Biochemist: An arginine on one of the target's strands meets several residues of this nanobody's CDR3 loop. The target is a DUF2835 family protein, or possibly one domain of it.

Target sequence: MRDEESICRIIFQINLERQDMENYYAGRLTRFAGLSEDGRRVVLPASAFRPFVTESGVHGRFELVYQLTEKRIVSLRRLAPNSD

Starting nanobody: QVQLVESGGGLVQAGGSLRLSCAASGRTISNYNLGWFRQAPGKEREIVGAISWNGANTYYADSVRGRVTISRDYAQNTVYLQMNSLKPEDTAVYYCAANNNVALDLLTGESWYDYWGQGTQVTVSS

Predicted starting complex, target first:
């Protein structure tokens, strides 16, 4: 059995403002970084957040499921606010 | 916190080979992405290559591609840089560095690396 098929999951917070989005559209910013609950930076291509862009930027708590060996995002989804 | 110590540097003839070692302590290397950087006199520090925490992904700079290999030894908690076909241009202080970032591609900018060794000198004579 190969051990290379592991699926990894991490939850992180991202808060990107209008200026970050302007830098992205201008080509000056190619990666967005968020912060996991255990304090690690979660760094993804900025394009991965395109479905989540609003006029105020990209905000929220996200779940990333990925395969590191394949360099592939399996899913990226916004989670409900952690207010309760 | 992880501590990193490089070794294996020295004087070598052009065309020769050298293996650098990066011994980690305090934490197991299975939790860290590791990179090799170098800084020649009067130049900015540059990435040589990197390996992901699980060993599945590697990166090599164009200037060394085909001549270097990064490998891991989990039992000795050590990462190696094998350098072949060495050139005088490879003369530099070589640094081992680590980060625990979550990323799909290995990050190549030194600002992404939080833990650094003190460096080991490699000198390639013509």
């Amino acid at each position: 059995m190969r051990d290379e098929e592991s699926i990894c999951r991490i939850i992180f917070q991202i808060n990107l403002e209008r200026q970050d989005m302007e830098n992205y559209y201008a080509g000056r910013l190619t990666r967005f970084a968020g912060l996991s609950e255990d304090g690690r930076r979660v760094v993804l291509p900025a394009s991965a957040f395109r479905p989540f862009v609003t006029e105020s930027g990209v905000h929220g708590r996200f779940e990333l499921v990925y395969q590191l060996t394949e360099k592939r995002i399996v899913s990226l989804r916004r989670l409900a606010p952690n207010s309760d | 916190q992880v501590q990193l110590v490089e070794s294996g540097g020295g004087l070598v003839q052009a065309g020769g080979s050298l293996r650098l070692s990066c011994a980690a302590s305090g934490r197991t290397i299975s939790n860290y992405n590791l990179g090799w950087f170098r800084q020649a006199p009067g130049k900015e520090r540059e990435i040589v290559g990197a390996i992901s925490w699980n060993g599945a992904n590697t990166y090599y700079a164009d200037s060394v591609r085909g001549r270097v290999t990064i490998s891991r030894d989990y039992a000795q908690n050590t990462v190696y840089l094998q350098m072949n076909s060495l050139k005088p241009e490879d003369t530099a202080v070589y640094y081992c560095a680590a980060n625990n970032n979550v990323a799909l591609d290995l990050l190549t900018g030194e600002s992404w690396y939080d833990y650094w060794g003190q460096g080991t000198q490699v000198t390639v004579s013509s």

How do they fit together?

Structural biologist: Numbering each chain sequentially, that is target Arg41. CDR3 lies along its strand, while CDR2 meets the target's helical Leu68 and Thr69. All structures and binding effects here are computed, not measured in a laboratory.

Biochemist: True or false: the nanobody mutant N57S, N101I, A103I binds less tightly than the start.

Structural biologist: True, far less tightly by prediction. Asn57 hydrogen-bonded to the target's Leu68 backbone, Asn101 to target Arg41, and Ala103 grazed target Val43. The mutant has no reliable pose, so I can't single out a change.

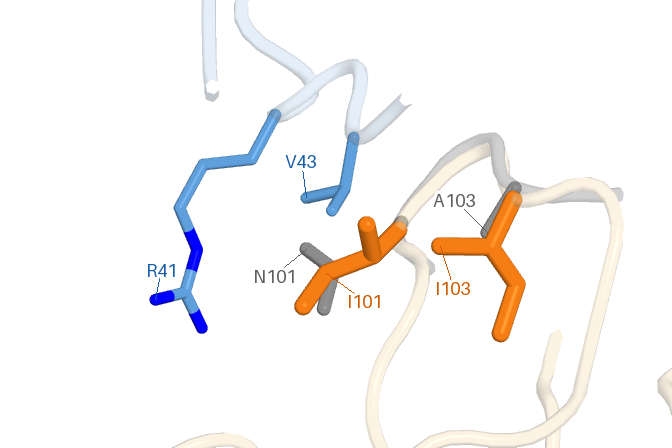
N101I and A103I beside target Arg41 and Val43, with old side chains gray, new ones orange and target residues blue. The close-ups each come from a single predicted structure, whose polar contacts are dashed; the text follows the consensus of the predictions, so the two can differ.

Biochemist: Does W112I, in CDR3, improve affinity?

Structural biologist: No, predicted affinity drops sharply. Trp112 rested against target Arg41 and Val43, its backbone hydrogen-bonding to Arg41. With isoleucine, no dependable pose emerges. Both are hydrophobic, so the broad indole ring probably matters.

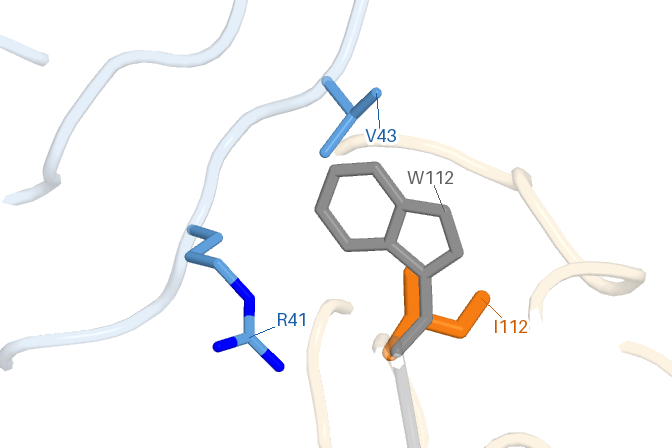
W112I laid onto the earlier pose, with target Arg41 and Val43.

Biochemist: Is D114L, also in CDR3, neutral?

Structural biologist: No, it's predicted to be detrimental. Asp114 formed a salt bridge with target Arg41, which leucine only brushes. Presumably the pairing is lost with nothing to compensate.

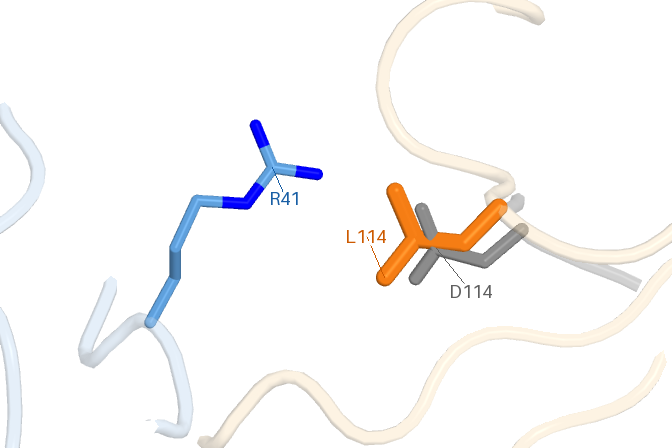
D114L beside target Arg41.

Biochemist: Tighter or looser after V102I, D105N and W112E?

Structural biologist: Much looser in the model, with no trustworthy pose. Val102 nestled among target Ile10, Arg40, Val42 and Tyr66, while Asp105 hardly engaged. Losing Trp112 is my suspect, given the isoleucine result.

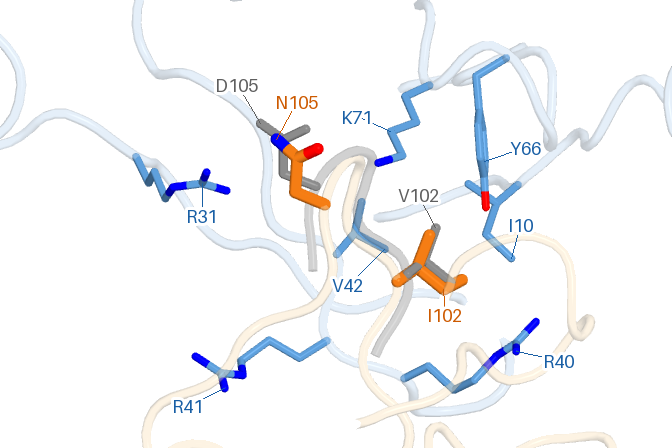
V102I and D105N, with target residues including Arg31, Val42 and Tyr66.

Biochemist: Assess whether W53L, in CDR2, damages binding.

Structural biologist: It doesn't; predicted binding improves, making this the running best. Leucine leans on target Leu68 as tryptophan did, and the binder's Asn54 now contacts Leu68 and hydrogen-bonds to target Thr69. The smaller side chain may let the loop settle closer.

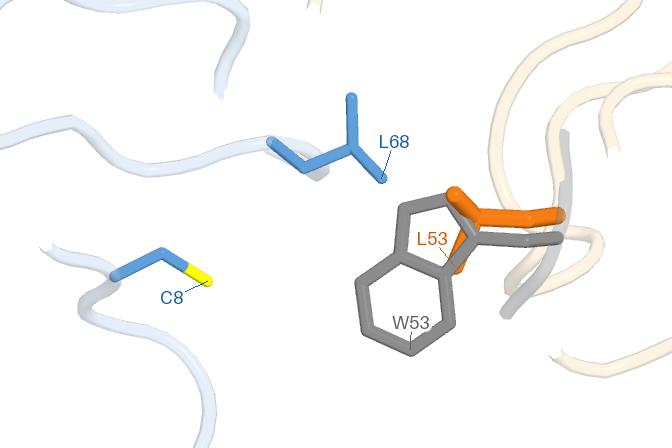
W53L with target Cys8 and Leu68.

Biochemist: True or false: V102E, A103K and L107F weaken the running best.

Structural biologist: True, severely, and the prediction finds no convincing pose. Leu107 lay against target Arg31 and Val43. Putting charges at 102 and 103, near the target's valines, could be costly, but the changes aren't separated.

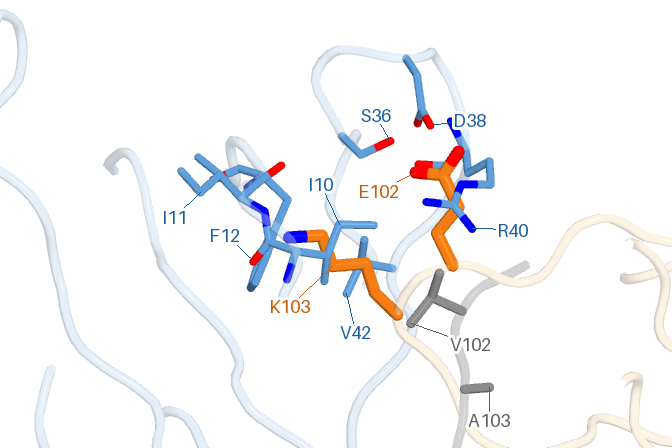
V102E and A103K laid onto the earlier pose, near target Ile10, Arg40 and Val42.

Biochemist: Do N57R, A103S and D105I raise affinity?

Structural biologist: No, computed affinity falls steeply, and the pose is unresolved. Asn57 bonded to the target's Leu68 backbone and touched its Lys71; the other positions made only glancing contact. Arginine beside that lysine might be repelled.

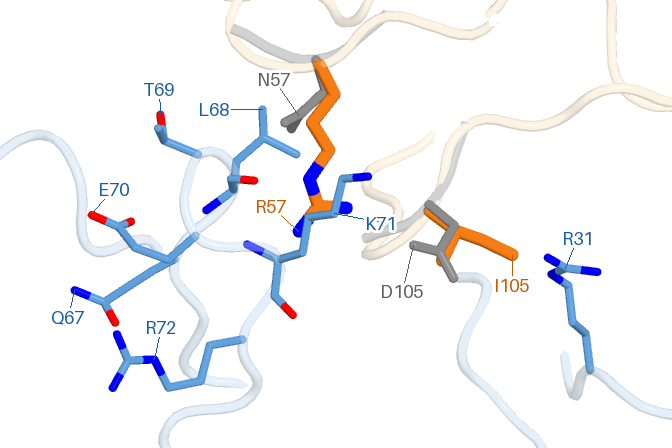
N57R and D105I laid onto the earlier pose, near target Arg31, Leu68 and Lys71.

Biochemist: Are L104I, D105N and W112S neutral together?

Structural biologist: No, they're predicted to be very detrimental. Ile104 keeps the old leucine's contacts with target Tyr66, Lys71 and Ile73, trading Arg72 for Leu44, and Asn105 stays peripheral. Ser112 loses target Val43 and the bond to Arg41, likely the larger cost.

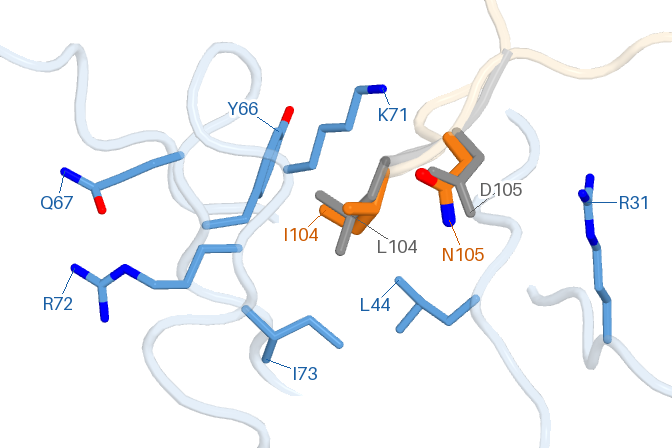
L104I and D105N, with target residues including Leu44, Tyr66, Lys71 and Ile73.

Biochemist: Tighter or looser after N100Y, in CDR3?

Structural biologist: Far looser, the model says. Asn100 sat against target Arg40, and with tyrosine the binder can't be placed reliably. The ring may be too bulky there.

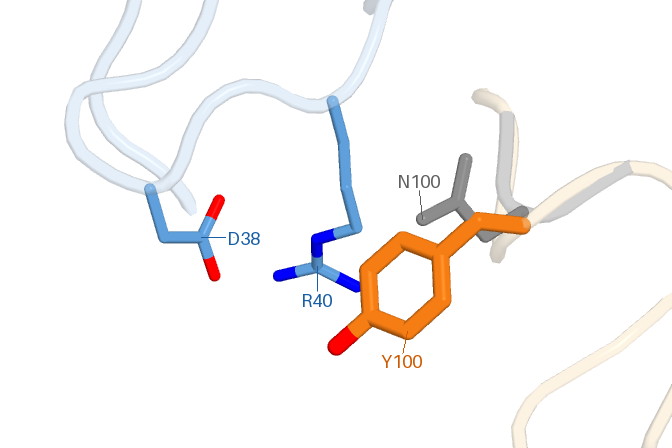
N100Y laid onto the earlier pose, near target Asp38 and Arg40.

Biochemist: Does N57P damage binding?

Structural biologist: It does; predicted binding suffers badly. Proline has no hydrogen-bond donor for the target's Leu68 backbone and makes no lasting contact. Binder Asn54 and Ala56 lose their packing on the helix too, and new CDR3 contacts evidently don't compensate.

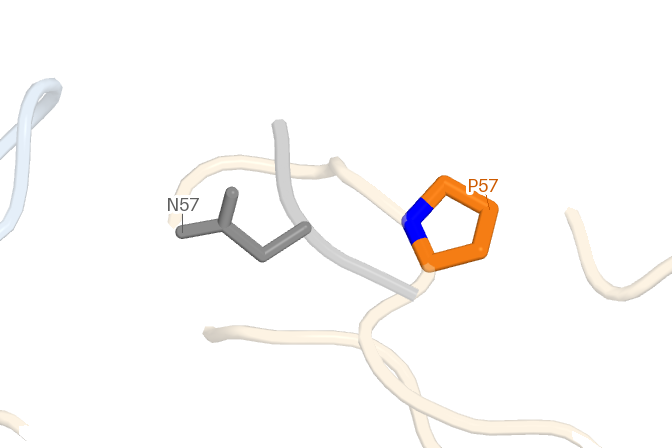
N57P, with the old binder laid onto the new pose and no target residue close enough to draw.

Biochemist: True or false: V102I alone binds less tightly than the running best.

Structural biologist: False; predicted binding is roughly equal, so valine stays. Isoleucine loses target Ile10 but keeps Arg40, Val42 and Tyr66, plus the backbone hydrogen bonds to Arg41 and Val43. Its similar branched shape probably suits this strand-like pairing.

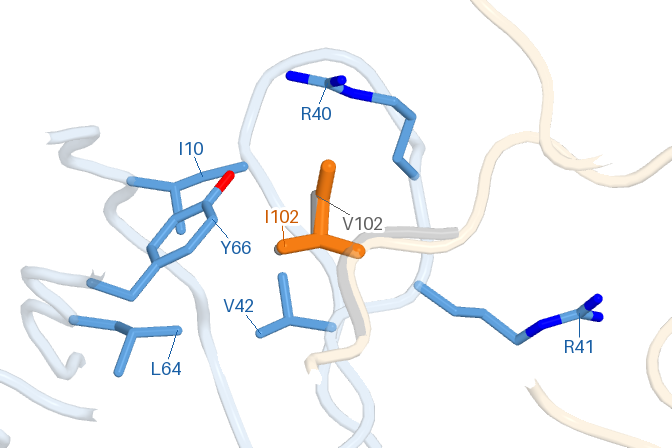
V102I, with target residues including Ile10, Arg40, Val42 and Tyr66.

Biochemist: Do N57H, N101I and D114S improve affinity?

Structural biologist: Yes, predicted affinity improves, and all three join W53L in the running best. His57 keeps the bond to the target's Leu68 backbone, adds one to Thr69's, and rests on Thr69 and Lys71. Ile101 gives up asparagine's hydrogen bond but still lies against target Arg41 and Val43, and Ala103 now sits on Val43. Ser114 abandons the salt bridge, so that pairing is dispensable here. No change earns the credit alone.

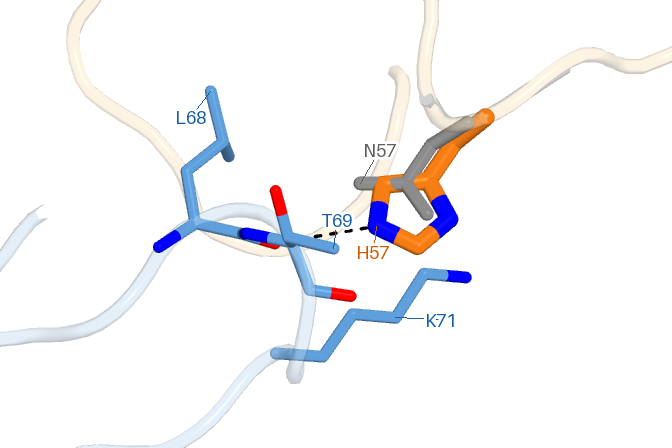
N57H with target Leu68, Thr69 and Lys71.

Biochemist: Are L53V, L104Q and D105Y neutral?

Structural biologist: No, they're strongly detrimental in the prediction, leaving no credible pose. Leu53 met target Leu68, Leu104 lay among target Leu44, Tyr66, Lys71 and Ile73, and Asp105 skimmed Lys71. Polar glutamine may suit that largely hydrophobic patch poorly.

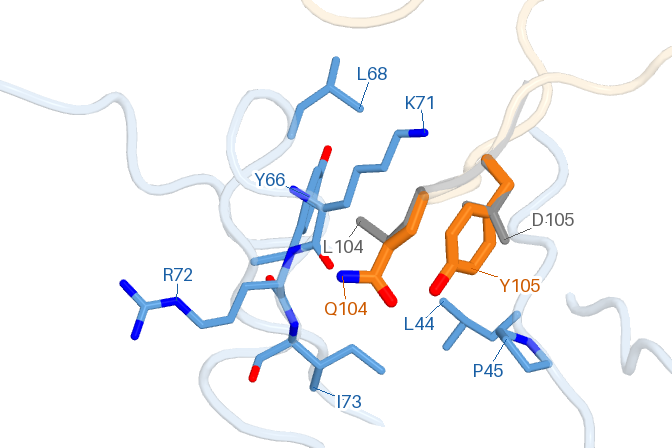
L104Q and D105Y laid onto the earlier pose, near target Leu44, Tyr66, Lys71 and Ile73.

Biochemist: Tighter or looser with L104V, L107I and W112F?

Structural biologist: Predicted to be much looser, with no settled pose. The originals covered the target's Ile73 patch, Arg31 and Val43. Every replacement is hydrophobic, so shape and reach seem to count, though I can't say where most.

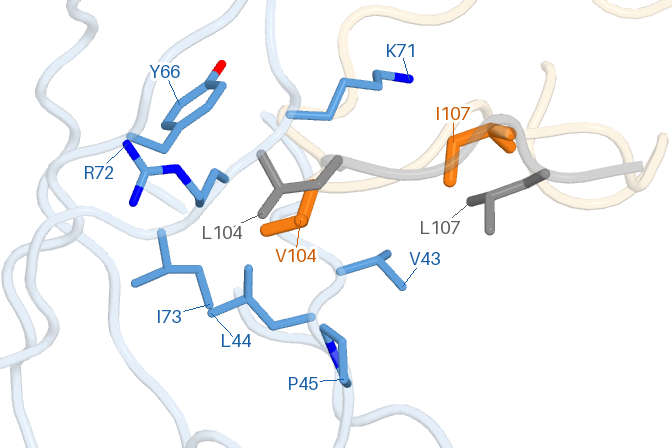
L104V and L107I, with target residues including Val43, Leu44 and Ile73.

Biochemist: Assess whether L53F, N54W and H57K harm binding.

Structural biologist: They do; modelled binding suffers greatly. Phe53 leaves target Leu68, and Lys57 holds none of histidine's contacts. Trp54 reaches target Tyr66, Leu68 and Lys71 but loses the Thr69 bond. Binder Ala103 and Leu107 also come off target Val43, suggesting the disturbance spreads to CDR3.

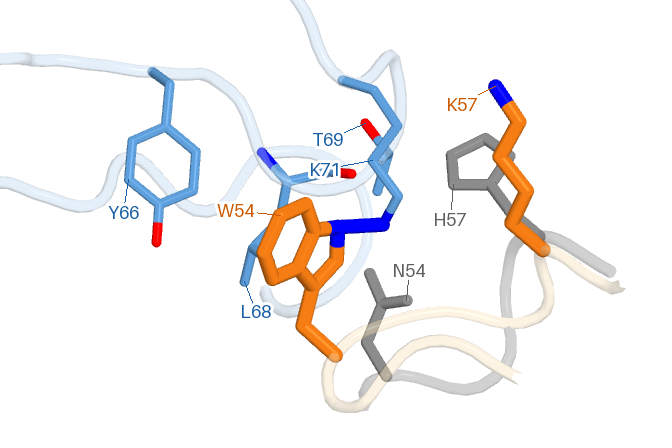
N54W and H57K with target Tyr66, Leu68, Thr69 and Lys71.

Biochemist: True or false: N54S, L104I and D105S loosen binding.

Structural biologist: True, by a wide predicted margin. Ser54 loses the bond to target Thr69, Ile104 keeps target Leu44 and Ile73 but not Tyr66 or Lys71, and Ser105 stays marginal. His57 also loses its bond to target Leu68, so both loops appear to slacken.

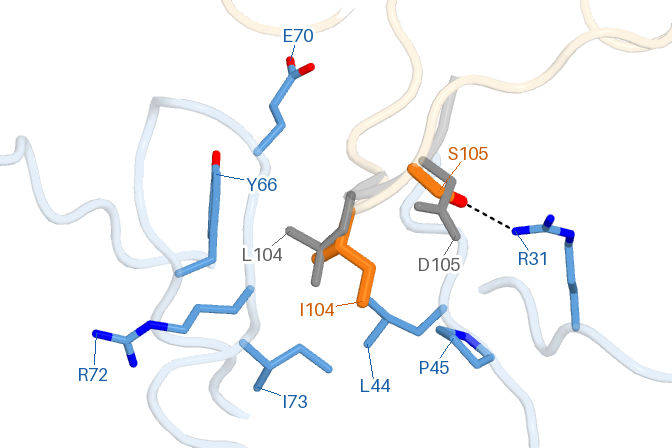
L104I and D105S, with target residues including Arg31, Leu44, Tyr66 and Ile73.

Biochemist: Does V102I improve affinity on this newer background?

Structural biologist: No, computed affinity is steady, and valine is retained. Again the backbone pairing survives, as does all the packing except on target Ile10.

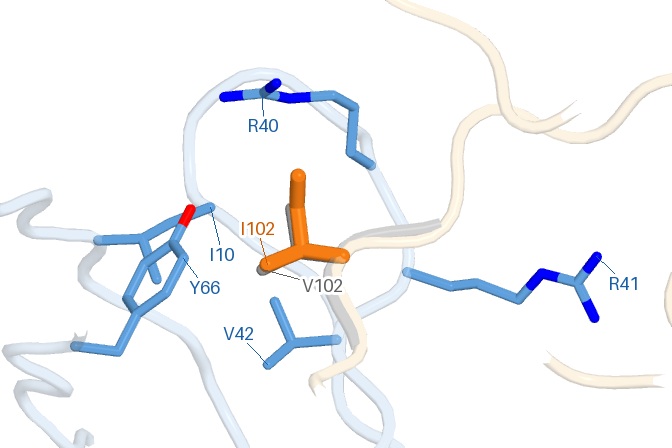
V102I, with target residues including Ile10, Arg40, Val42 and Tyr66.

Biochemist: Is V102Y neutral?

Structural biologist: No, it's predicted to be highly detrimental. Tyrosine keeps the backbone pairing, reaches target Ser36 and hydrogen-bonds to target Asp38. But it leaves target Tyr66, and Ala103 loses target Val43. I infer that a compact fit matters more than extra reach.

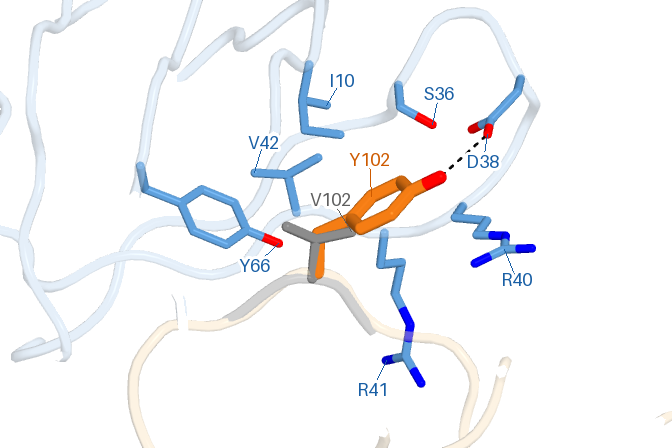
V102Y, with target residues including Ser36, Asp38, Val42 and Tyr66.

Biochemist: Tighter or looser after A56F, A103S and L107D?

Structural biologist: Looser, by prediction. Phe56 touches target Thr69 as alanine did. Ser103 hydrogen-bonds to target Arg31 and the Val43 backbone, while Asp107 and Asp105 form salt bridges with Arg31. However, 103 and 107 stop packing on Val43, Leu104 loses target Leu44, and Trp112 loses its bond to Arg41. The polar gains apparently don't repay those losses.

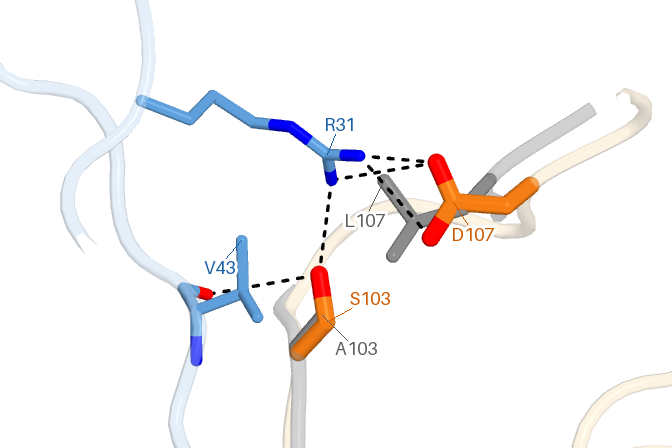
A103S and L107D with target Arg31 and Val43.

Biochemist: Which design comes out best overall?

Structural biologist: The one carrying W53L, N57H, N101I and D114S. It has a confidently modelled interface and is predicted to bind far better than the start.

Final nanobody: QVQLVESGGGLVQAGGSLRLSCAASGRTISNYNLGWFRQAPGKEREIVGAISLNGAHTYYADSVRGRVTISRDYAQNTVYLQMNSLKPEDTAVYYCAANNIVALDLLTGESWYSYWGQGTQVTVSS

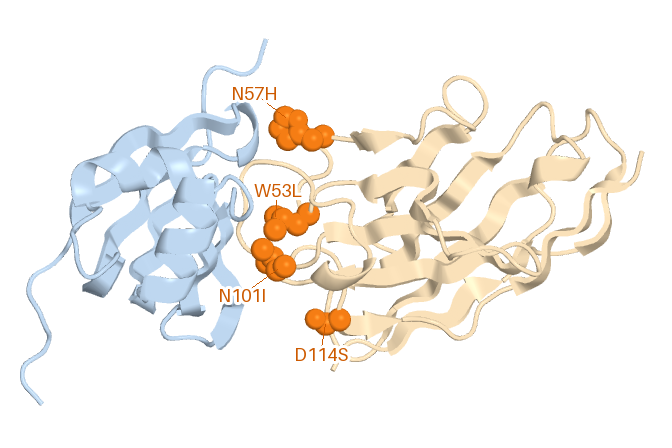
The whole final complex, target pale blue and binder pale orange, with side chains that differ from the start as orange spheres.

Biochemist: What does this target want from a binder?

Structural biologist: The predictions favor a CDR3 that pairs backbones with target Arg41 and Val43, using valine or isoleucine at 102. They favor tryptophan at 112 and a modest side chain such as asparagine at 100. Leu104 lies in the target's Leu44, Tyr66 and Ile73 patch, while Ile101, Ala103 and Leu107 cover its Val43, though those positions were only changed in combinations.

In CDR2, they favor leucine at 53 against target Leu68, asparagine at 54 bonding to Thr69, and a hydrogen-bond donor such as histidine at 57 for the helix backbone.

They disfavor tyrosine at 100 or 102, proline at 57 and replacing Trp112. Mutants with arginine or lysine at 57 also fare poorly, as does the one trading hydrophobic cover of target Val43 for salt bridges.